Fitting a helical minibinder to a TerB family protein

The target, a TerB family tellurite resistance protein from a Myxococcales bacterium, poses a problem of mixed chemistry. Its site sets exposed hydrophobic side chains among charged residues and loops with accessible backbone. A binder must cover the oily parts without burying polar groups that have no partner.

Target sequence: MDAKLATCLLYTKVLTADGMMTENERAFLEQAMKHHGLTAEDRQKVLDLEGWDRAESALKSLDRESKERIVADLLDAASADGRLSPLEVATVKAIARDLGVET

The starting binder has 71 residues and meets the site with two helices: SRRERLYAYLRQKEEIAREALREYNEETDEKERRGEITRRIAEVLKEQFREYIKESYERFKEYIEALIARQ

This is the structural model for those sequences.
């Protein structure tokens, strides 16, 4: 699994922490997928949650600085409206633990 | 199967939600002990968060079921 695809799958975990993605959260995800340069095929995999159970594993080989940057980006996504919900925090903590960069 | 994997994602969400509820209740109780909120307010906040968690899980379940139905 490509690292860009895996990173975008992690965004879906955070953006669905409070349930189904809102229109604003879906727009954020679309911009993130464009920024990471996903193909149309990989974009559809993200939307279908294809590989959701393998996303963290695909990123474990990255160095610690790269993993910490990904976690910081996930926190930024979760706090886009200026507030972090407890479910968003719990979701990011679970991801950080799986990546081995738990704070 | 794809269906089995998608339902396994619901279990993962449930585990995360259970941890979040525990932490939220502990934080809310600590605020009460410090006198920042009354006992009545603390109980309302915990009940509201429990309901929010249930609603969030049900909305995610609907999303998963829609994915299952789409081939």

Every structure and binding outcome here is computed, and none is measured. Each design is compared with its parent, the best design so far. Mutations are always in the binder.

With Ala17Ile in the first helix, predicted binding is level with the parent's. Both side chains only graze target Leu87, so the added bulk finds little to cover. The mutation is dropped.

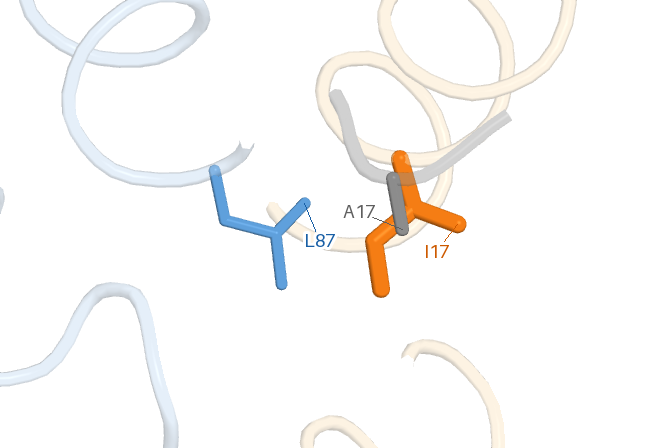
Ala17Ile beside target Leu87, with the old side chain gray, the new one orange and target residues blue. The close-ups each come from a single predicted structure, whose polar contacts are dashed; only those that persist from model to model count as bonds in the text.

The Phe49Val variant is predicted to bind far more tightly and becomes the parent. In the second helix, valine rests against target Pro86 as phenylalanine did, and binder Ala20 now reaches that proline too. The helices may settle differently around it, though the contacts hardly explain so large a gain.

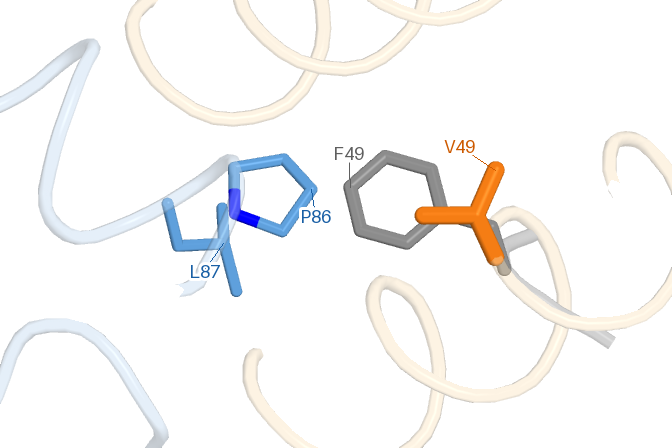
Phe49Val with target Pro86 and Leu87.

With Tyr24Phe, the modelled hold loosens. Tyrosine lies against target Pro86, whereas phenylalanine scarcely reaches it. The hydroxyl may help seat the ring, and Tyr24 stays.

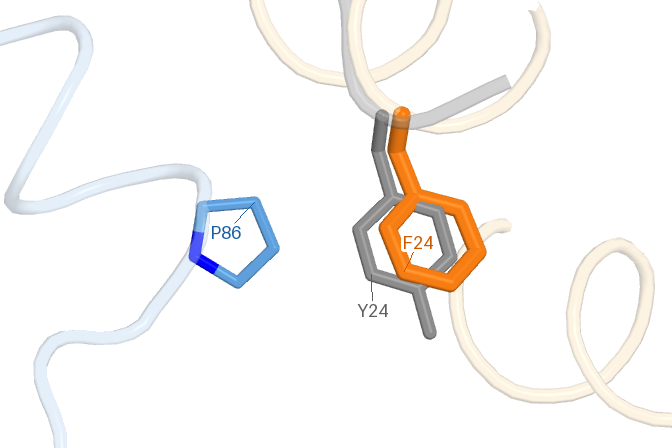
Tyr24Phe with target Pro86.

Lys13Arg/Phe60Gln leaves the predicted interaction about the same and is set aside. Arginine gives up lysine's hydrogen bonds to target Thr16 and gains one to Thr91. Glutamine trades ring contact with target Thr16 and Trp52 for hydrogen bonds to the Thr16 and Ala17 backbone. The new polar contacts may offset the lost packing.

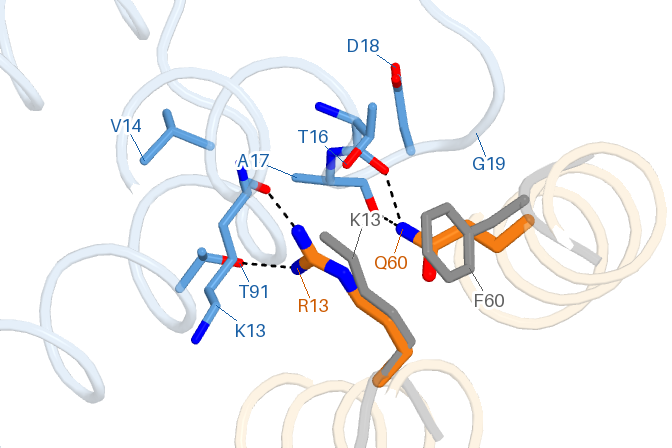
Lys13Arg/Phe60Gln with target Lys13, Thr16, Ala17, Gly19 and Thr91.

The computed effect of Tyr9His is neutral. Histidine keeps tyrosine's contact with target Leu49 and Trp52, and hydrogen-bonds to the Leu49 backbone instead of Asp53. Another polar ring seems able to serve here, but the parent keeps tyrosine.

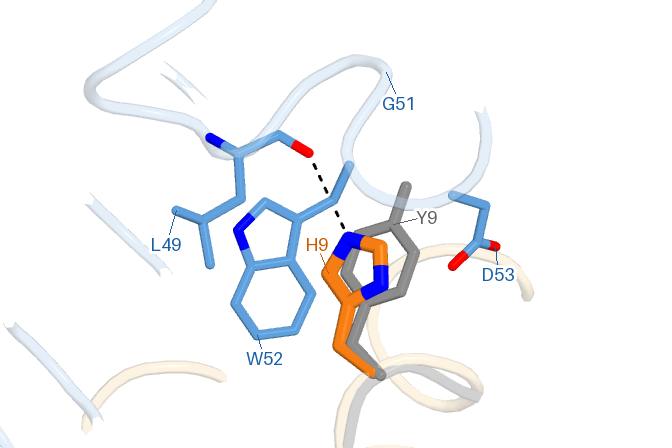
Tyr9His with target Leu49, Trp52 and Asp53.

Gln12Glu/Leu67Lys raises predicted binding, and both mutations carry forward. Where glutamine only brushed target Lys13, glutamate forms a salt bridge, despite the like charge of nearby target Glu56. Leu67 leaned on target Asp48 and Leu49, while lysine lies along Leu47 and Asp48 and hydrogen-bonds to the Leu47 backbone. Either mutation could account for the gain.

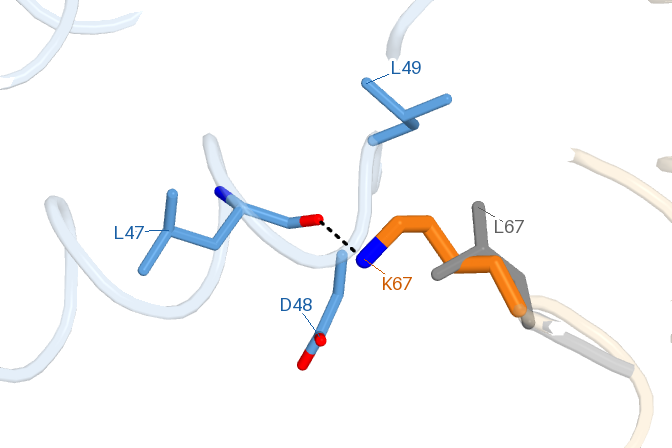
Leu67Lys with target Leu47, Asp48 and Leu49.

The Ser56Asn variant is predicted to bind far less tightly and is dropped. Serine hydrogen-bonds to the backbone of target Asp18. Asparagine bonds to the Gly19 backbone instead and touches Leu87, while binder Lys13 loses contacts with target Lys13, Thr16 and Trp52. In this parent, the larger side chain may unsettle its surroundings.

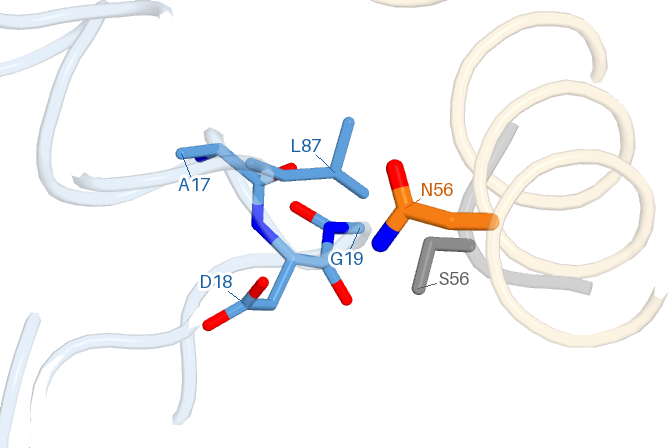
Ser56Asn with target Asp18, Gly19 and Leu87.

With Arg5Met/Tyr9Arg/Lys13Arg, the modelled hold loosens sharply. In the parent, binder Tyr9 and Lys13 flank target Trp52 and bond to nearby backbone, while Arg5 barely reaches the site. The variant cannot be placed reliably, so its contacts offer no explanation.

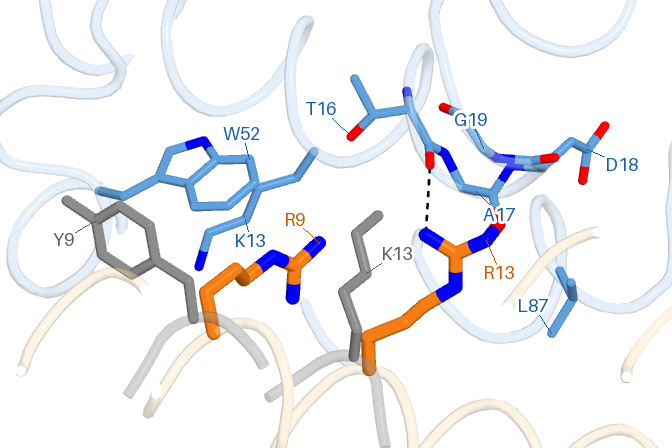
Tyr9Arg and Lys13Arg with target Lys13, Thr16 and Trp52.

Ala17Glu/Glu19Leu/Gln71Phe greatly weakens the predicted interaction. Leu19 touches target Ala90 but forfeits the salt bridge to Arg97, and Phe71 loses glutamine's hydrogen bond to the target Asp48 backbone. Glu17 brings a charge near the nonpolar target Leu87. Any of these could be costly, and none is kept.

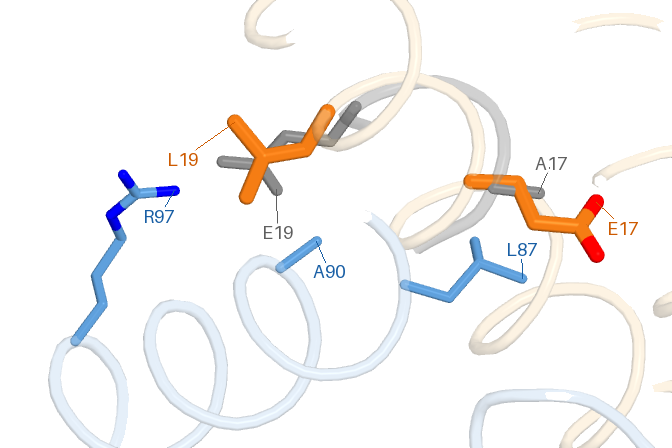
Glu19Leu and Ala17Glu with target Leu87, Ala90 and Arg97.

The computed effect of Ile41Glu/Val49Tyr/Ser56Asn is positive, making this the new parent. Position 41 has no lasting target contact before or after. Tyr49 lies against target Pro86, which valine by now only grazed, so small size is not a general requirement there. Asn56 sits against target Asp18 and Leu87, this time exchanging serine's hydrogen bond for one to the Leu87 backbone. Since Ser56Asn alone fared badly, its effect appears to depend on the accompanying mutations.

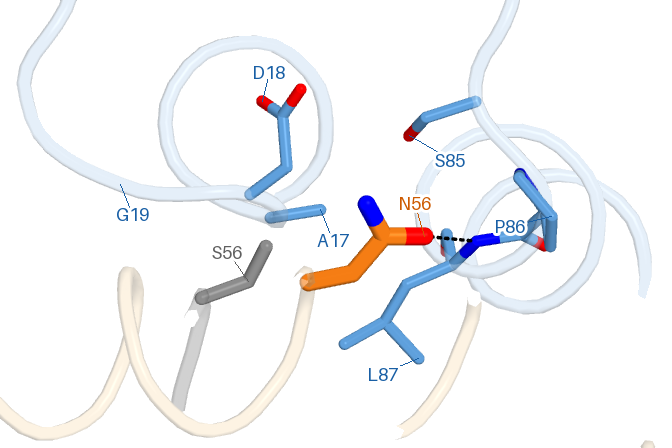
Ser56Asn with target Asp18, Pro86 and Leu87.

With Lys13Arg/Asn56Gln/Phe60Leu, predicted binding falls steeply. Arg13 keeps the hydrogen bond to target Thr91, but Gln56 loses the one to the Leu87 backbone. Leu60 touches target Gly19 in place of Thr16, Ala17 and Trp52. Unlike the earlier Gln60, it cannot offer side-chain hydrogen bonds in return, which may contribute. The parent stands.

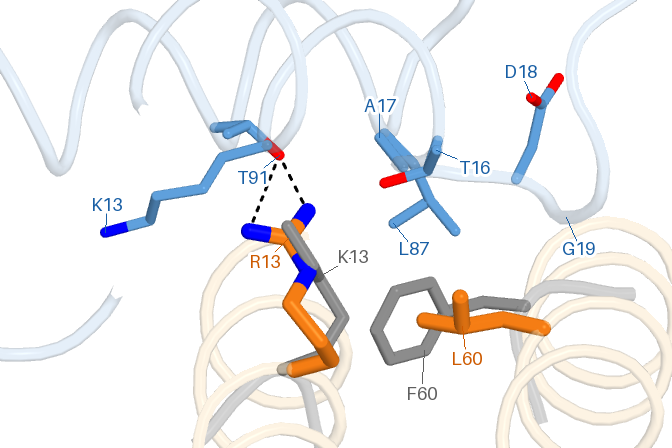
Lys13Arg and Phe60Leu with target Thr16, Ala17, Gly19 and Thr91.

The Leu21Val/Tyr57Phe variant is predicted to bind about as tightly as the parent, which is retained. Neither residue at position 21 steadily touches the target, and either ring at 57 just skims target Leu87. That hydroxyl appears dispensable.

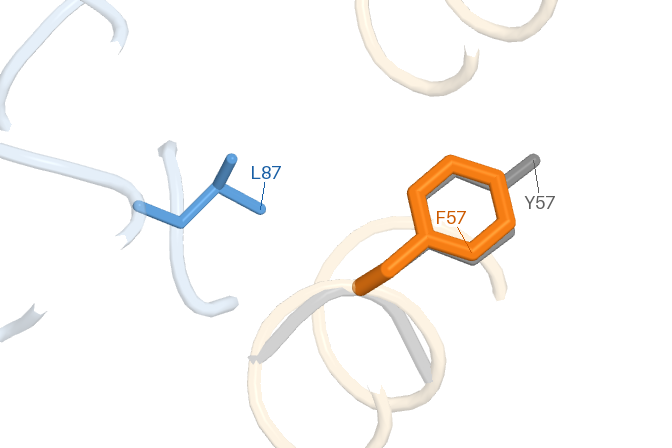
Tyr57Phe with target Leu87.

With Tyr9Ser/Glu23Asp/Lys67Arg, the modelled hold becomes much looser. Ser9 still touches target Trp52 but loses tyrosine's backbone hydrogen bonds and its contact with Leu49. Asp23 lacks glutamate's salt bridges to target Lys93 and Arg97. Arg67 preserves lysine's contacts, so the two shortened side chains are the likelier causes. All are discarded.

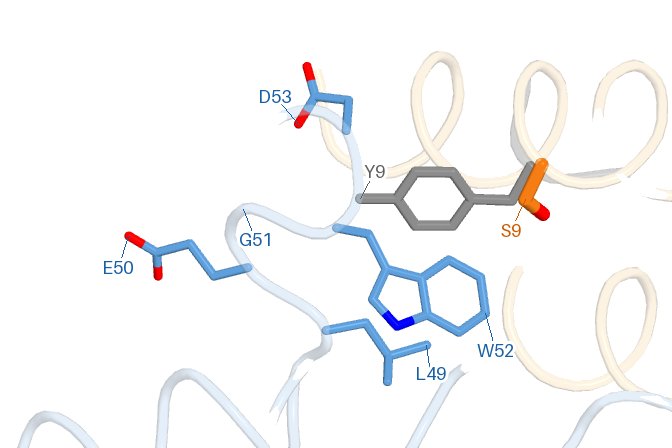
Tyr9Ser with target Leu49 and Trp52.

Tyr9Gln/Ile16Trp/Lys67Met severely weakens the predicted interaction and leaves no trustworthy arrangement to inspect. It removes the ring beside target Trp52, puts a bulky indole where isoleucine met target Ala90 and Ala94, and removes the amine that bonded to the target Leu47 backbone. Their effects cannot be separated.

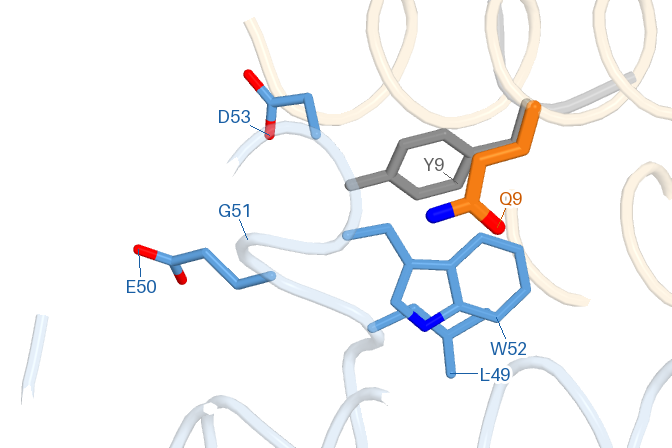
Tyr9Gln, laid onto the parent's pose, with target Leu49 and Trp52.

The computed effect of Tyr9Arg/Lys13Tyr/Asn56Ser is strongly negative. Arg9 touches target Trp52 without tyrosine's backbone hydrogen bonds. Tyr13 bonds to the target Ala17 backbone instead of Lys13 and Thr91, and Ser56 lets go of target Leu87. These scattered losses may add up, and the parent stays.

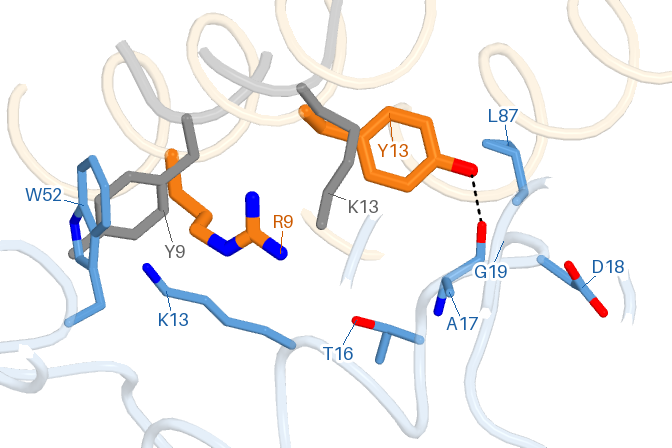
Lys13Tyr and Tyr9Arg with target Lys13, Ala17 and Trp52.

With Tyr9Phe/Arg59Lys/Phe60Met, predicted binding is far below the parent's. Phe9 still covers target Leu49 and Trp52 but cannot hydrogen-bond through its ring. Lys59 loses arginine's bond to the target Asp18 backbone, and Met60 leaves target Thr16 and Trp52 for Ala17 and Asp18. Lost hydrogen bonds and shifted packing may both matter, and nothing carries forward.

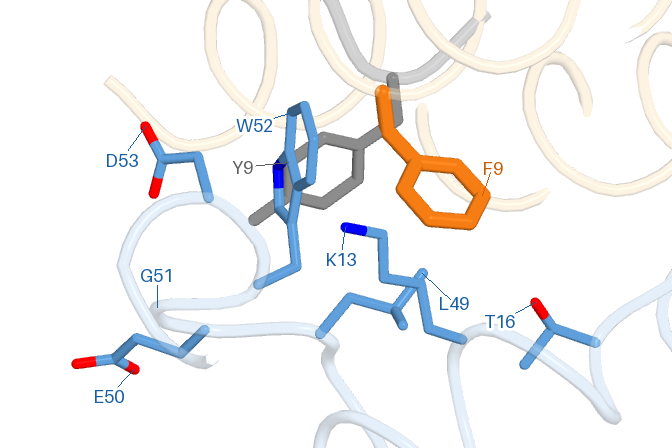
Tyr9Phe with target Lys13, Leu49 and Trp52.

The Glu23Tyr/Tyr57Arg/Phe60Trp variant is predicted to bind much less tightly and is set aside. Tyr23 loses the salt bridges to target Lys93 and Arg97, and Arg57 makes no stable target contact. Trp60 stays against target Thr16 and Trp52 and bonds to the Thr16 backbone. The whole binder shifts, making any single cause hard to identify.

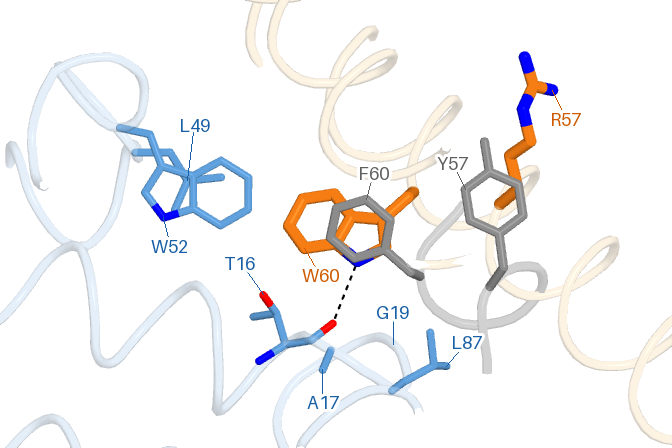
Phe60Trp and Tyr57Arg with target Thr16, Trp52 and Leu87.

With Tyr57Lys, the modelled hold loosens drastically, and the binder has no dependable placement. Tyrosine's faint contact with target Leu87 does not explain this. Because phenylalanine was tolerated and arginine appeared in a much weaker design, the ring may support the binder's own packing. Tyr57 stays.

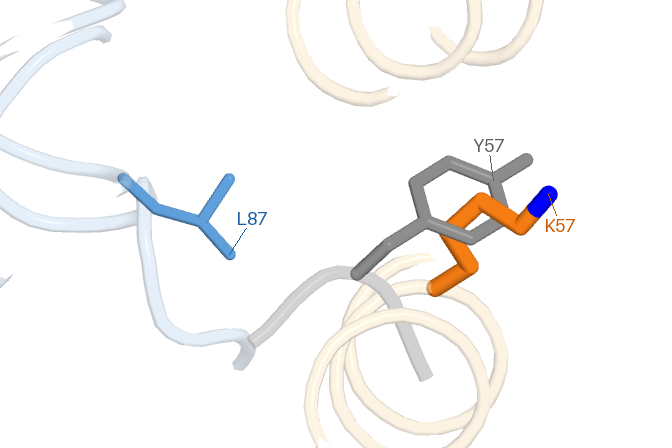
Tyr57Lys with target Leu87.

The best design overall is the parent that emerged from Ile41Glu/Val49Tyr/Ser56Asn. It differs from the start by Gln12Glu/Ile41Glu/Phe49Tyr/Ser56Asn/Leu67Lys and is predicted to bind far more tightly, with a confidently modelled interface.

Final sequence: SRRERLYAYLREKEEIAREALREYNEETDEKERRGEITRREAEVLKEQYREYIKENYERFKEYIEAKIARQ

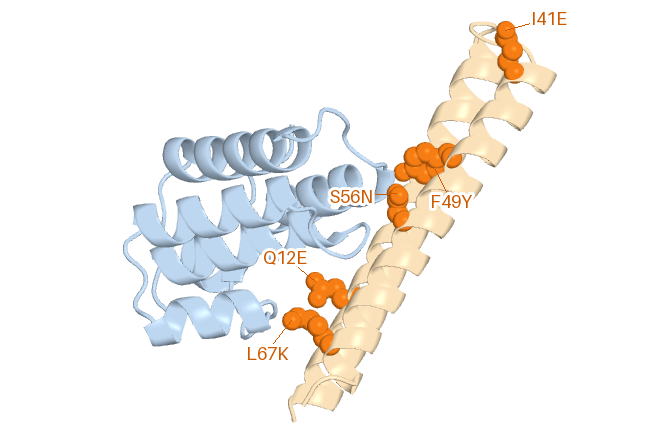
The final complex, with the target pale blue, the binder pale orange and side chains that differ from the start as orange spheres.

The predictions favor a binder that covers two nonpolar patches and pairs with the polar groups around them. Near target Leu49 and Trp52, binder position 9 suits a ring that can hydrogen-bond, tyrosine or histidine, while Phe60 covers Thr16, Ala17 and Trp52. At target Pro86 and Leu87, binder Tyr49, Tyr52 and Ile53 supply the cover, with Ile16 against target Ala90 and Ala94 nearby. Binder positions 49 and 56 are best judged together, since Asn56 was favored only alongside Tyr49 and Glu41.

Around these patches, the predictions favor glutamates at binder positions 12 and 23, facing target Lys13 and the Lys93 and Arg97 pair. Long hydrogen-bond donors at binder positions 13, 59 and 67 reach the target backbone. Avoid lysine in place of the ring at 57 and phenylalanine in place of Tyr24. Be wary also of removing the ring at 9 or shortening Glu23, although that evidence comes only from combined mutations.